The starting design is a 63-residue minibinder with three helices, set against the DNA repair protein Rad52. Nothing here was tested in an assay: the structures and all effects on binding are a model's predictions.

Target sequence: MNRALLEKPFEPAQIRQRKGRNGVLDYVEGHNVIHRLNESLDGAWSFEITHHEIREDEVLVLGRLSADGITKMQFGVSQVTREKGSGALVSLGDDLKAAATDALKKCATFLGVGLHLYGDRPLNGRVPAARPDANGQGAGPRPPGPTGPRPAPPAGEDGGASPNGDRATDRQLDAILRLGRAKGLGPADVEAMSLRAFNRKPGALTRSEASNLIKELSNLARRTA

Starting binder sequence: MSEELRELSEEEIDIILDVIEDLVAEGDEEGKEEAKNYFLFLARNVGEDDKERVAHKYNVLFS

Predicted starting complex, target first:
Amino acid sequence: MNRALLEKPFEPAQIRQRKGRNGVLDYVEGHNVIHRLNESLDGAWSFEITHHEIREDEVLVLGRLSADGITKMQFGVSQVTREKGSGALVSLGDDLKAAATDALKKCATFLGVGLHLYGDRPLNGRVPAARPDANGQGAGPRPPGPTGPRPAPPAGEDGGASPNGDRATDRQLDAILRLGRAKGLGPADVEAMSLRAFNRKPGALTRSEASNLIKELSNLARRTA
Amino acid sequence: MSEELRELSEEEIDIILDVIEDLVAEGDEEGKEEAKNYFLFLARNVGEDDKERVAHKYNVLFS
């Protein structure tokens, strides 16, 4: 790993500009990042998209960059491009590629590539204007409700131990109550949500069901404000 | 939908990160896969400042 070359600033000719919401934004194209990685690592690197999600207005990617036994991961984001008027998709494949390139660039900053351009969360907190996230479509479908064993005590159930690891963890149950409180819901309100969604109390949920409830609670608007 | 602020607070992010740590610590493949799904969920529901913090935690847990 050639660390000095990884961290070398990009040449002015490699730096492009585009209009952003708060003025001109500097960037480099993805092929310059790929070239820098190849030079600095002798091509001995890999990049993997481990997850992706296509939302109404955004494509979200989780990228993994691996080199010299080091792994760095970062989210990449692109906008879903639509035709003016009709709203029809232009090229979702291009939007996916843009998100993947964004993830690669950000992963590369953890190796020192383009640190002054893409690691723009400086020590003094100077950043472009914050951008709100688009809303999630995270209202989970109602899963079929198996009659799982009841986990009355959190510690050491039934000598049989956790059956197949399906039971909600103590941390998940704690998170359900804490998230409910953060959203202005008491334990009774949270219990009602659990019963409505899964026909079971929070203490009887599987790990998957508890995860869905956690996501539902997180998606609630703050009701007490 | 509504223009209500859907960004998670720092407290809510920390609660979810605690769950992620617990799932990874159990060490089974189902827990690790669910932890990755939580990170994707966080990415959808946090502002740009919090995305870097969430990614850093992911790198620590899955490095």

Helix 1 of the binder lies along the target helix bearing R171, R178 and L179. Helix 2 spans two surfaces, with its Y38 and F41 against the target helix around K215, and its L40 and A43 against the target's strands. Helix 3 covers target strand residues K72 to F75. Mutations always refer to the binder, and each is judged against the working design, the best so far.

The first round makes K51Q in helix 3, and the design ranks higher. The lysine only grazes target Q74, F75 and V77; after a shift in pose, the glutamine lightly touches target Q74 and K106. Removing a positive charge near K106 may be what helps. Q51 joins the working design.

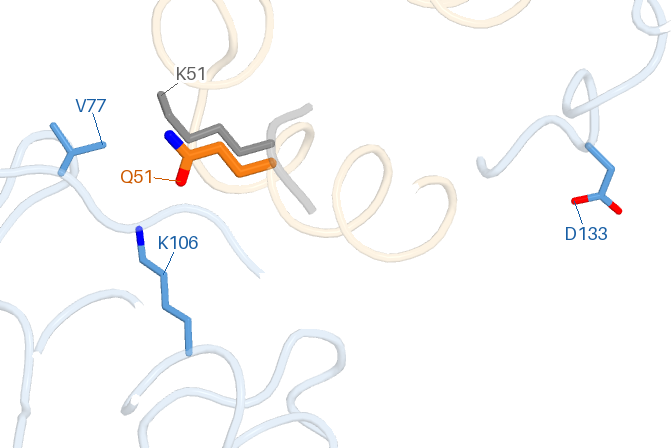
K51Q beside target V77, K106 and D133, with the old side chain gray, the new one orange and target residues blue. Only one of the repeated predictions is pictured each time, with dashes for its possible hydrogen bonds; the description keeps to bonds found in a majority of the models.

R44F, in helix 2, is computed to be unfavorable. The arginine forms a salt bridge with target E58, whereas the phenylalanine, in a shifted pose, rests on target E53, R55 and L60 and makes a backbone hydrogen bond to R55. These contacts apparently do not repay the lost charge pair, and R44 stays.

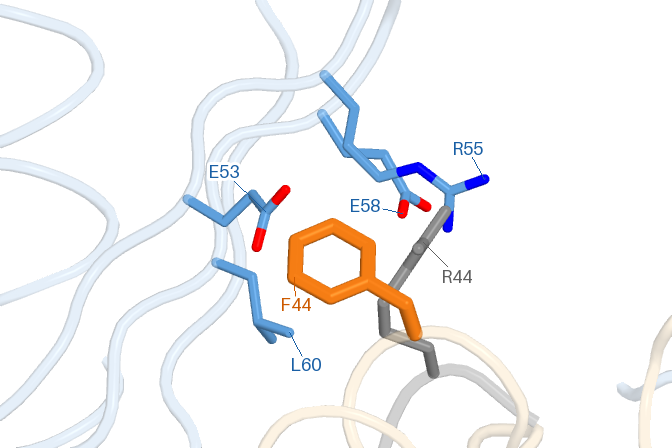
R44F with target E53, R55, E58 and L60.

Round three pairs E48L with R53Y, both in helix 3, and the predicted effect is positive. Neither original residue holds a lasting contact in the working design. The binder repositions, and its L48 lies against target K106 and F110 with a backbone hydrogen bond to Q74, while its Y53 finds no regular partner. Leucine plausibly suits an aromatic ring and a lysine's hydrocarbon stem, but neither mutation is tested alone. Both are carried forward.

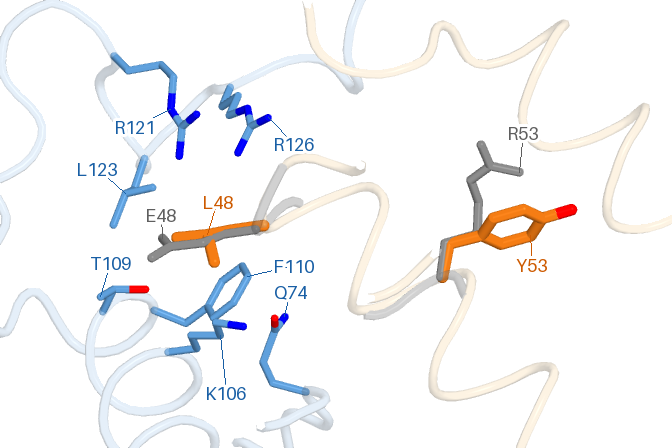
E48L and R53Y, with the old binder laid onto the new pose, near target Q74, K106, F110 and R126.

L8I, in the loop before helix 1, and E52T, in helix 3, together leave the ranking about level. Either side chain at position 8 touches target S218. Threonine gives up the glutamate's salt bridge to target K72, keeps its hydrogen bond to the M73 backbone and adds one to Q74, perhaps an even trade. Neither is kept.

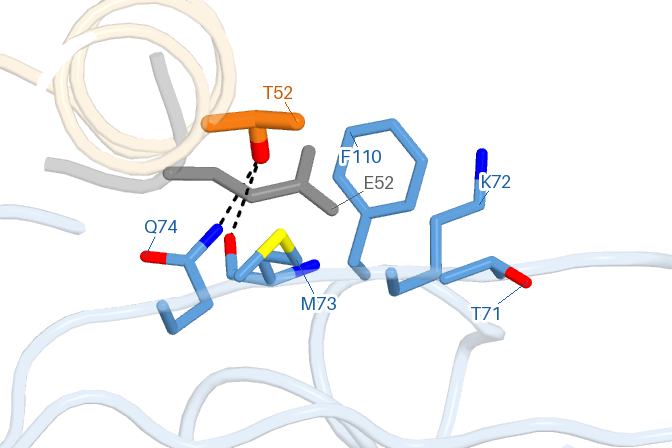
E52T with target K72, M73 and Q74.

With H56R in helix 3, the design ranks lower. The histidine sits against target M73, but the arginine lies on target F110 in an altered pose, and binder K36 loses its salt bridge to target E53. The cost may come from this wider rearrangement. H56 remains.

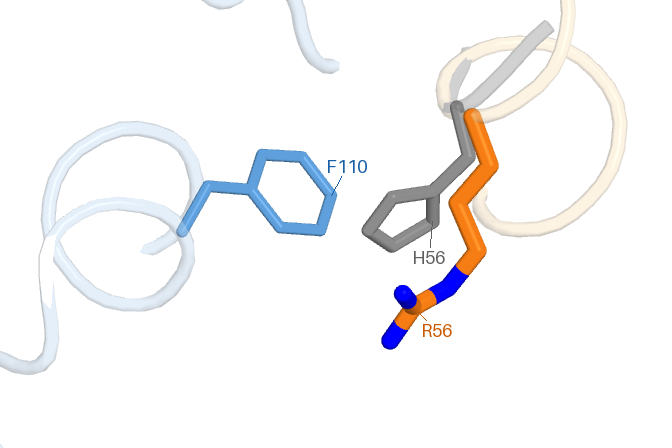
H56R and target F110, with the old binder laid onto the new pose.

Round six tries E12S in helix 1, which is computed to be favorable. The glutamate leans on target L179 and A182 and pairs with K183, while serine makes only glancing contact, so the local changes do not explain the gain. A smaller residue may let the binder settle differently: its L8, I16 and E34 now reach target N219, I214 and R207, respectively, although hydrogen bonds to target S211 are lost. S12 enters the working design.

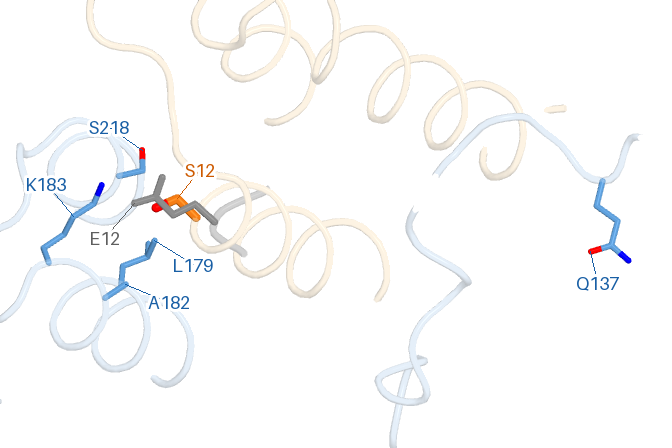
E12S near target L179, A182, K183 and S218.

H56W, back in helix 3, is predicted to be neutral. The histidine now only brushes target M73, whereas the larger ring covers target M73 and Q137, and binder E52 gains a salt bridge to target K72. Added contact need not improve a design, and the tryptophan is not adopted.

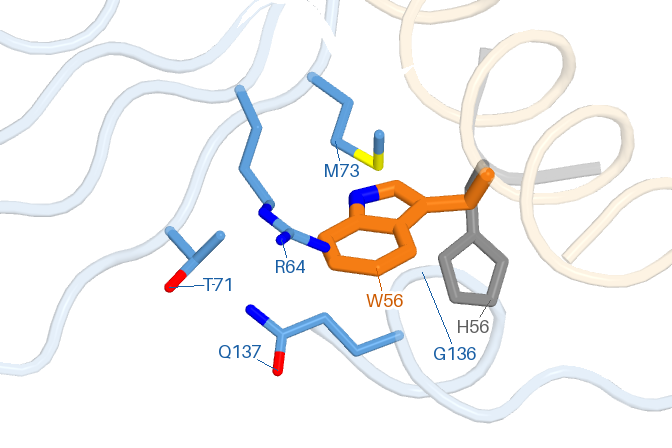
H56W with target T71, M73 and Q137.

Round eight repeats H56R, now with S12 present, and the ranking hardly moves. Where histidine skims target M73, arginine lies against it and hydrogen-bonds to the T71 backbone. The pose holds this time, suggesting that the earlier penalty depended on the surrounding design. The working design keeps H56.

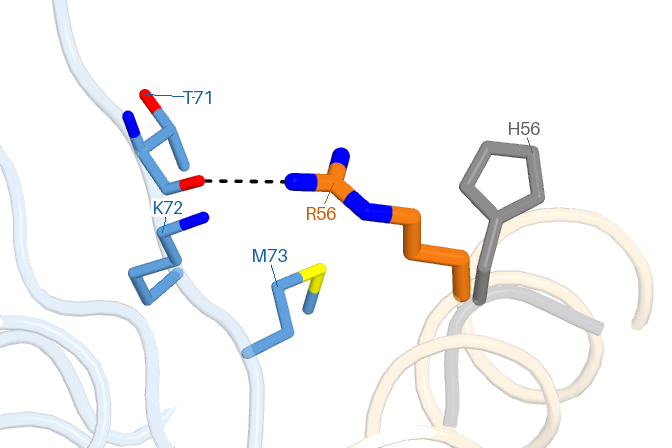
H56R with target T71, K72 and M73.

K36H and Y38W are made together in helix 2, and the predicted effect is strongly negative. Position 36 trades its salt bridge with target E53 for contact with target H51 and L62. Tryptophan still meets target S211 and I214 but loses the tyrosine's hydrogen bond to Q172. The pose also changes, bringing binder R44 near the like charge of target R55. Losing polar anchors on both surfaces could explain the large drop, though the blame cannot be divided. Both are discarded.

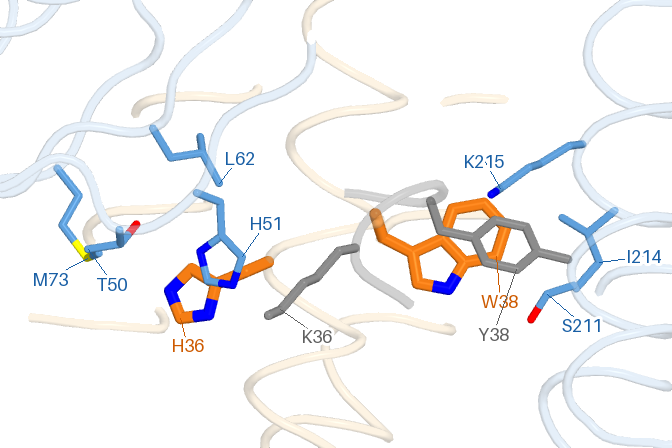
K36H and Y38W with target H51, L62, S211, I214 and K215.

L40F, also in helix 2, ranks about the same as the working design. Leucine fits against target E58, L60 and V77; phenylalanine keeps the first two and spreads onto E53, R55 and V59. This strand surface seems to accept either hydrophobic shape, and L40 is retained.

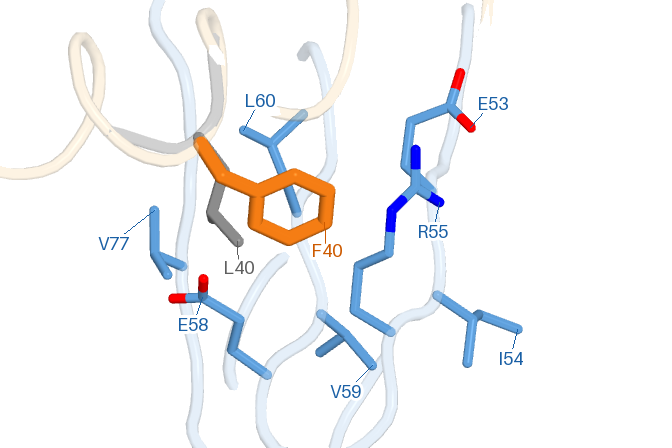
L40F among target E53, R55, E58, V59, L60 and V77.

Combining F41W in helix 2 with D49K in helix 3 is computed to be unfavorable. Both aromatic residues contact target K215 and N219. The aspartate rests on target N124, whereas the lysine scarcely reaches target F110. Positive charge may be unwelcome beside the arginine-bearing loop around N124, but the tryptophan's bulk could also be responsible. Neither goes forward.

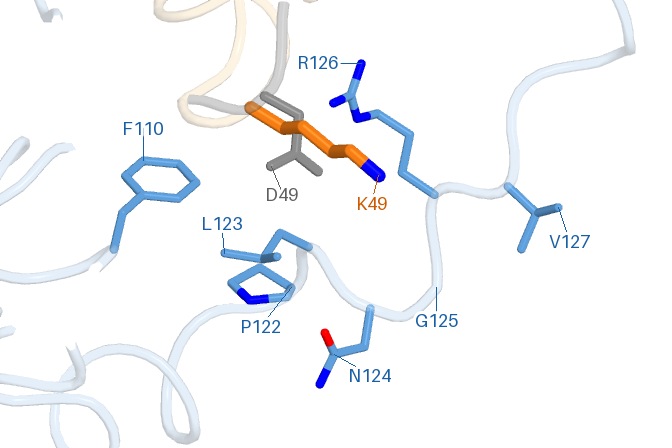
D49K near target F110, N124 and R126.

Round twelve places E7Y in the binder's opening loop, with no appreciable predicted effect. The glutamate has no consistent partner, while tyrosine reaches target L123 and N124. Contact between two loops may be too flexible to contribute much, and E7 stays.

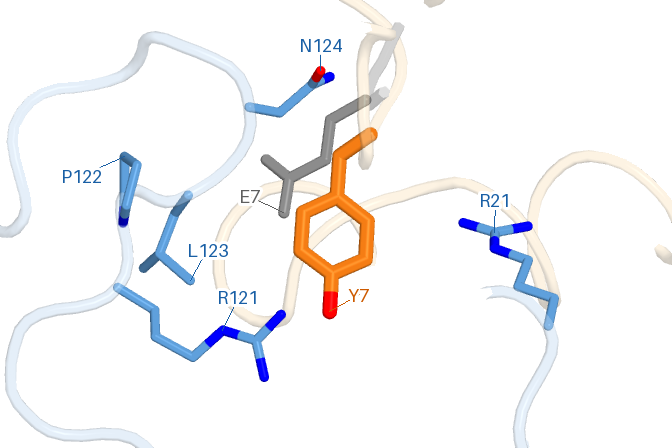
E7Y near target R21, L123 and N124.

N37W in helix 2 lowers the ranking. Asparagine sits at the fringe of target R55 and K215. Tryptophan presses on R55, but the binder moves and its A55 loses contact with target Q74. The large ring probably disturbs the fit elsewhere, and it is rejected.

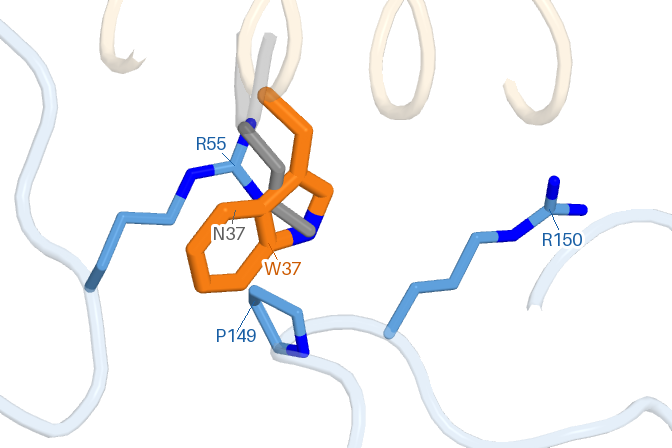
N37W with target R55, P149 and R150.

For I15E in helix 1, the predicted effect is negative. Isoleucine nestles among target A175, R178 and L179. Glutamate leaves A175 and forms salt bridges with target R171 and R178, but existing pairs break, including binder D18 with R178 and binder D22 with R171, even as others form. The likely result is reshuffled charge pairs at the expense of a hydrophobic contact. I15 is kept.

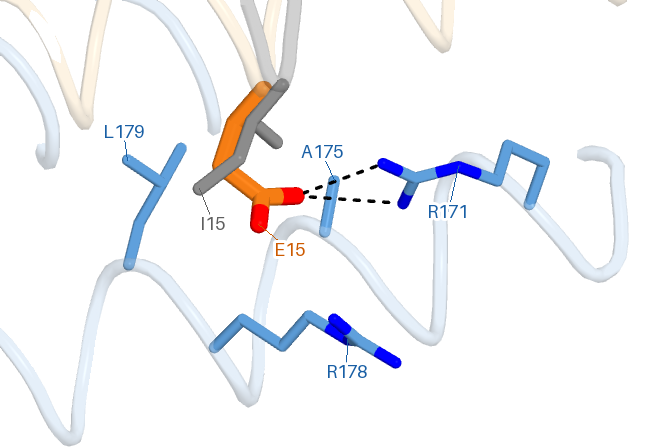
I15E with target R171, A175, R178 and L179.

F62Q, at the end of helix 3, ranks lower. The phenylalanine residue makes a backbone hydrogen bond to target H51, and glutamine has no persistent contact. Since both have the same backbone atoms, the ring may act indirectly by holding the helix end in place. F62 remains.

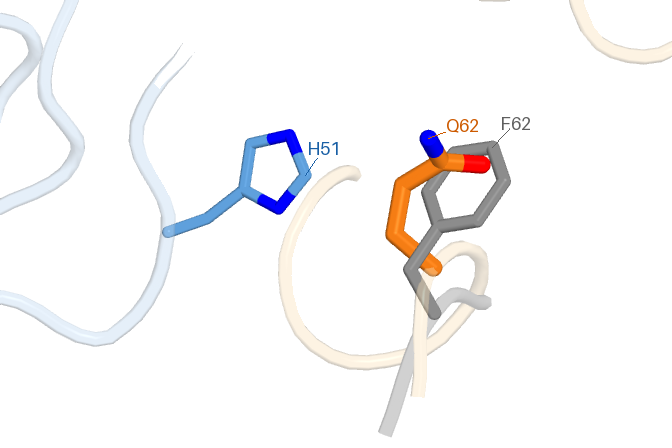
F62Q and target H51.

Y38D in helix 2 is computed to be unfavorable. Tyrosine lies over target S211 and I214 while hydrogen-bonding to Q172; the short aspartate manages only a hydrogen bond to S211. As the earlier tryptophan also lost the Q172 bond, this site may prefer a ring and a hydroxyl together. The working design retains Y38.

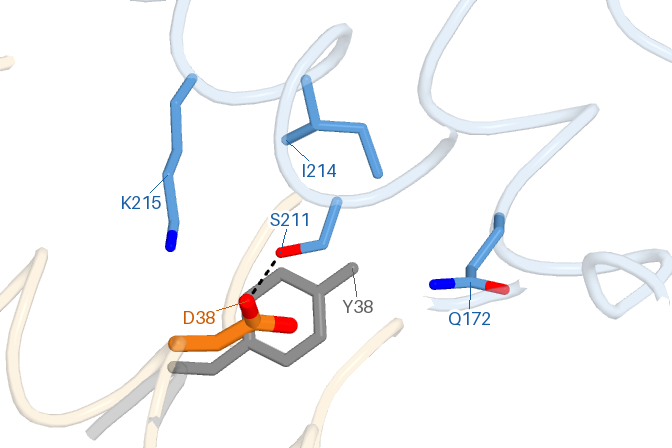
Y38D with target Q172, S211, I214 and K215.

L23T in helix 1 and D49L in helix 3 together leave the ranking essentially unchanged. Position 23 is marginal to target R207 either way. Binder position 49 moves its contact from target N124 to F110, but binder L48 loses F110, so one leucine may simply stand in for another. Neither mutation is adopted.

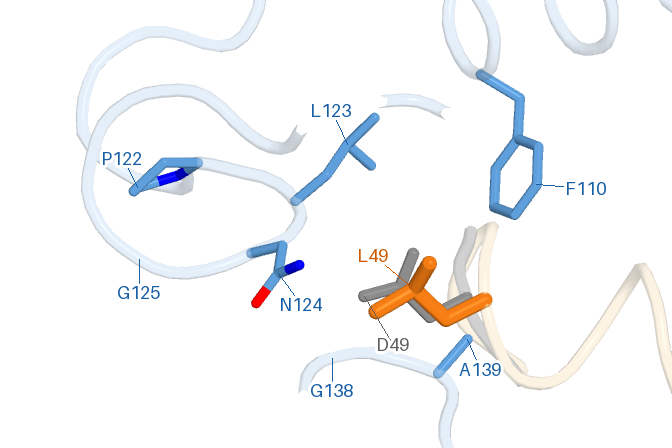
D49L near target F110, L123 and N124.

The best design overall carries E12S, E48L, K51Q and R53Y. It ranks far higher than the start, and its interface is predicted with confidence.

Final binder sequence: MSEELRELSEESIDIILDVIEDLVAEGDEEGKEEAKNYFLFLARNVGLDDQEYVAHKYNVLFS

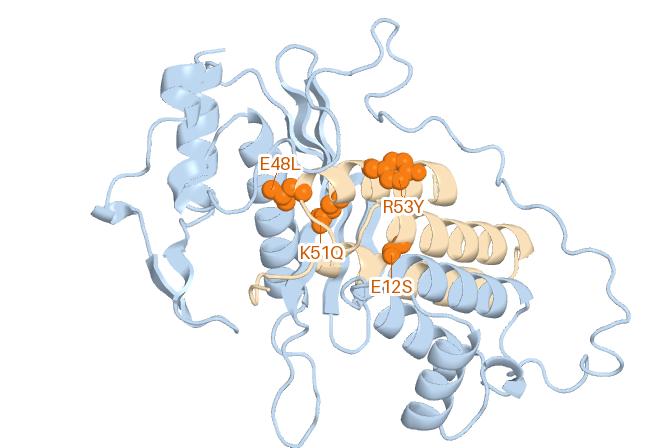
The whole final complex, with the target pale blue, the binder pale orange and side chains that differ from the start as orange spheres.

Against Rad52, the predictions favor hydrophobic contacts bordered by matched charges. On the target's helices, that means a nonpolar binder residue at 15 against A175 and L179, acidic residues at 18 and 22 for target R178 and R171, and tyrosine at 38 between target I214 and Q172. On the strands, they favor basic residues at 36 and 44 facing target E53 and E58, with leucine or phenylalanine at 40 and phenylalanine retained at 62. Near target K106 and F110, they favor uncharged residues: in the final model, binder Q51 hydrogen-bonds to target K106 and the F75 backbone, and binder L48 lies on K106, T109 and F110. The leucine shares its credit with binder Y53, which ends up against target R142. Serine is preferred to glutamate at 12.

The changes to avoid, by these predictions, are acids at 15 or 38, a bulky ring at 37, and trading the salt bridges on the strands for aromatic contact. Larger side chains at 7, 40 and 56 can touch more of the target, but bring no predicted gain in binding.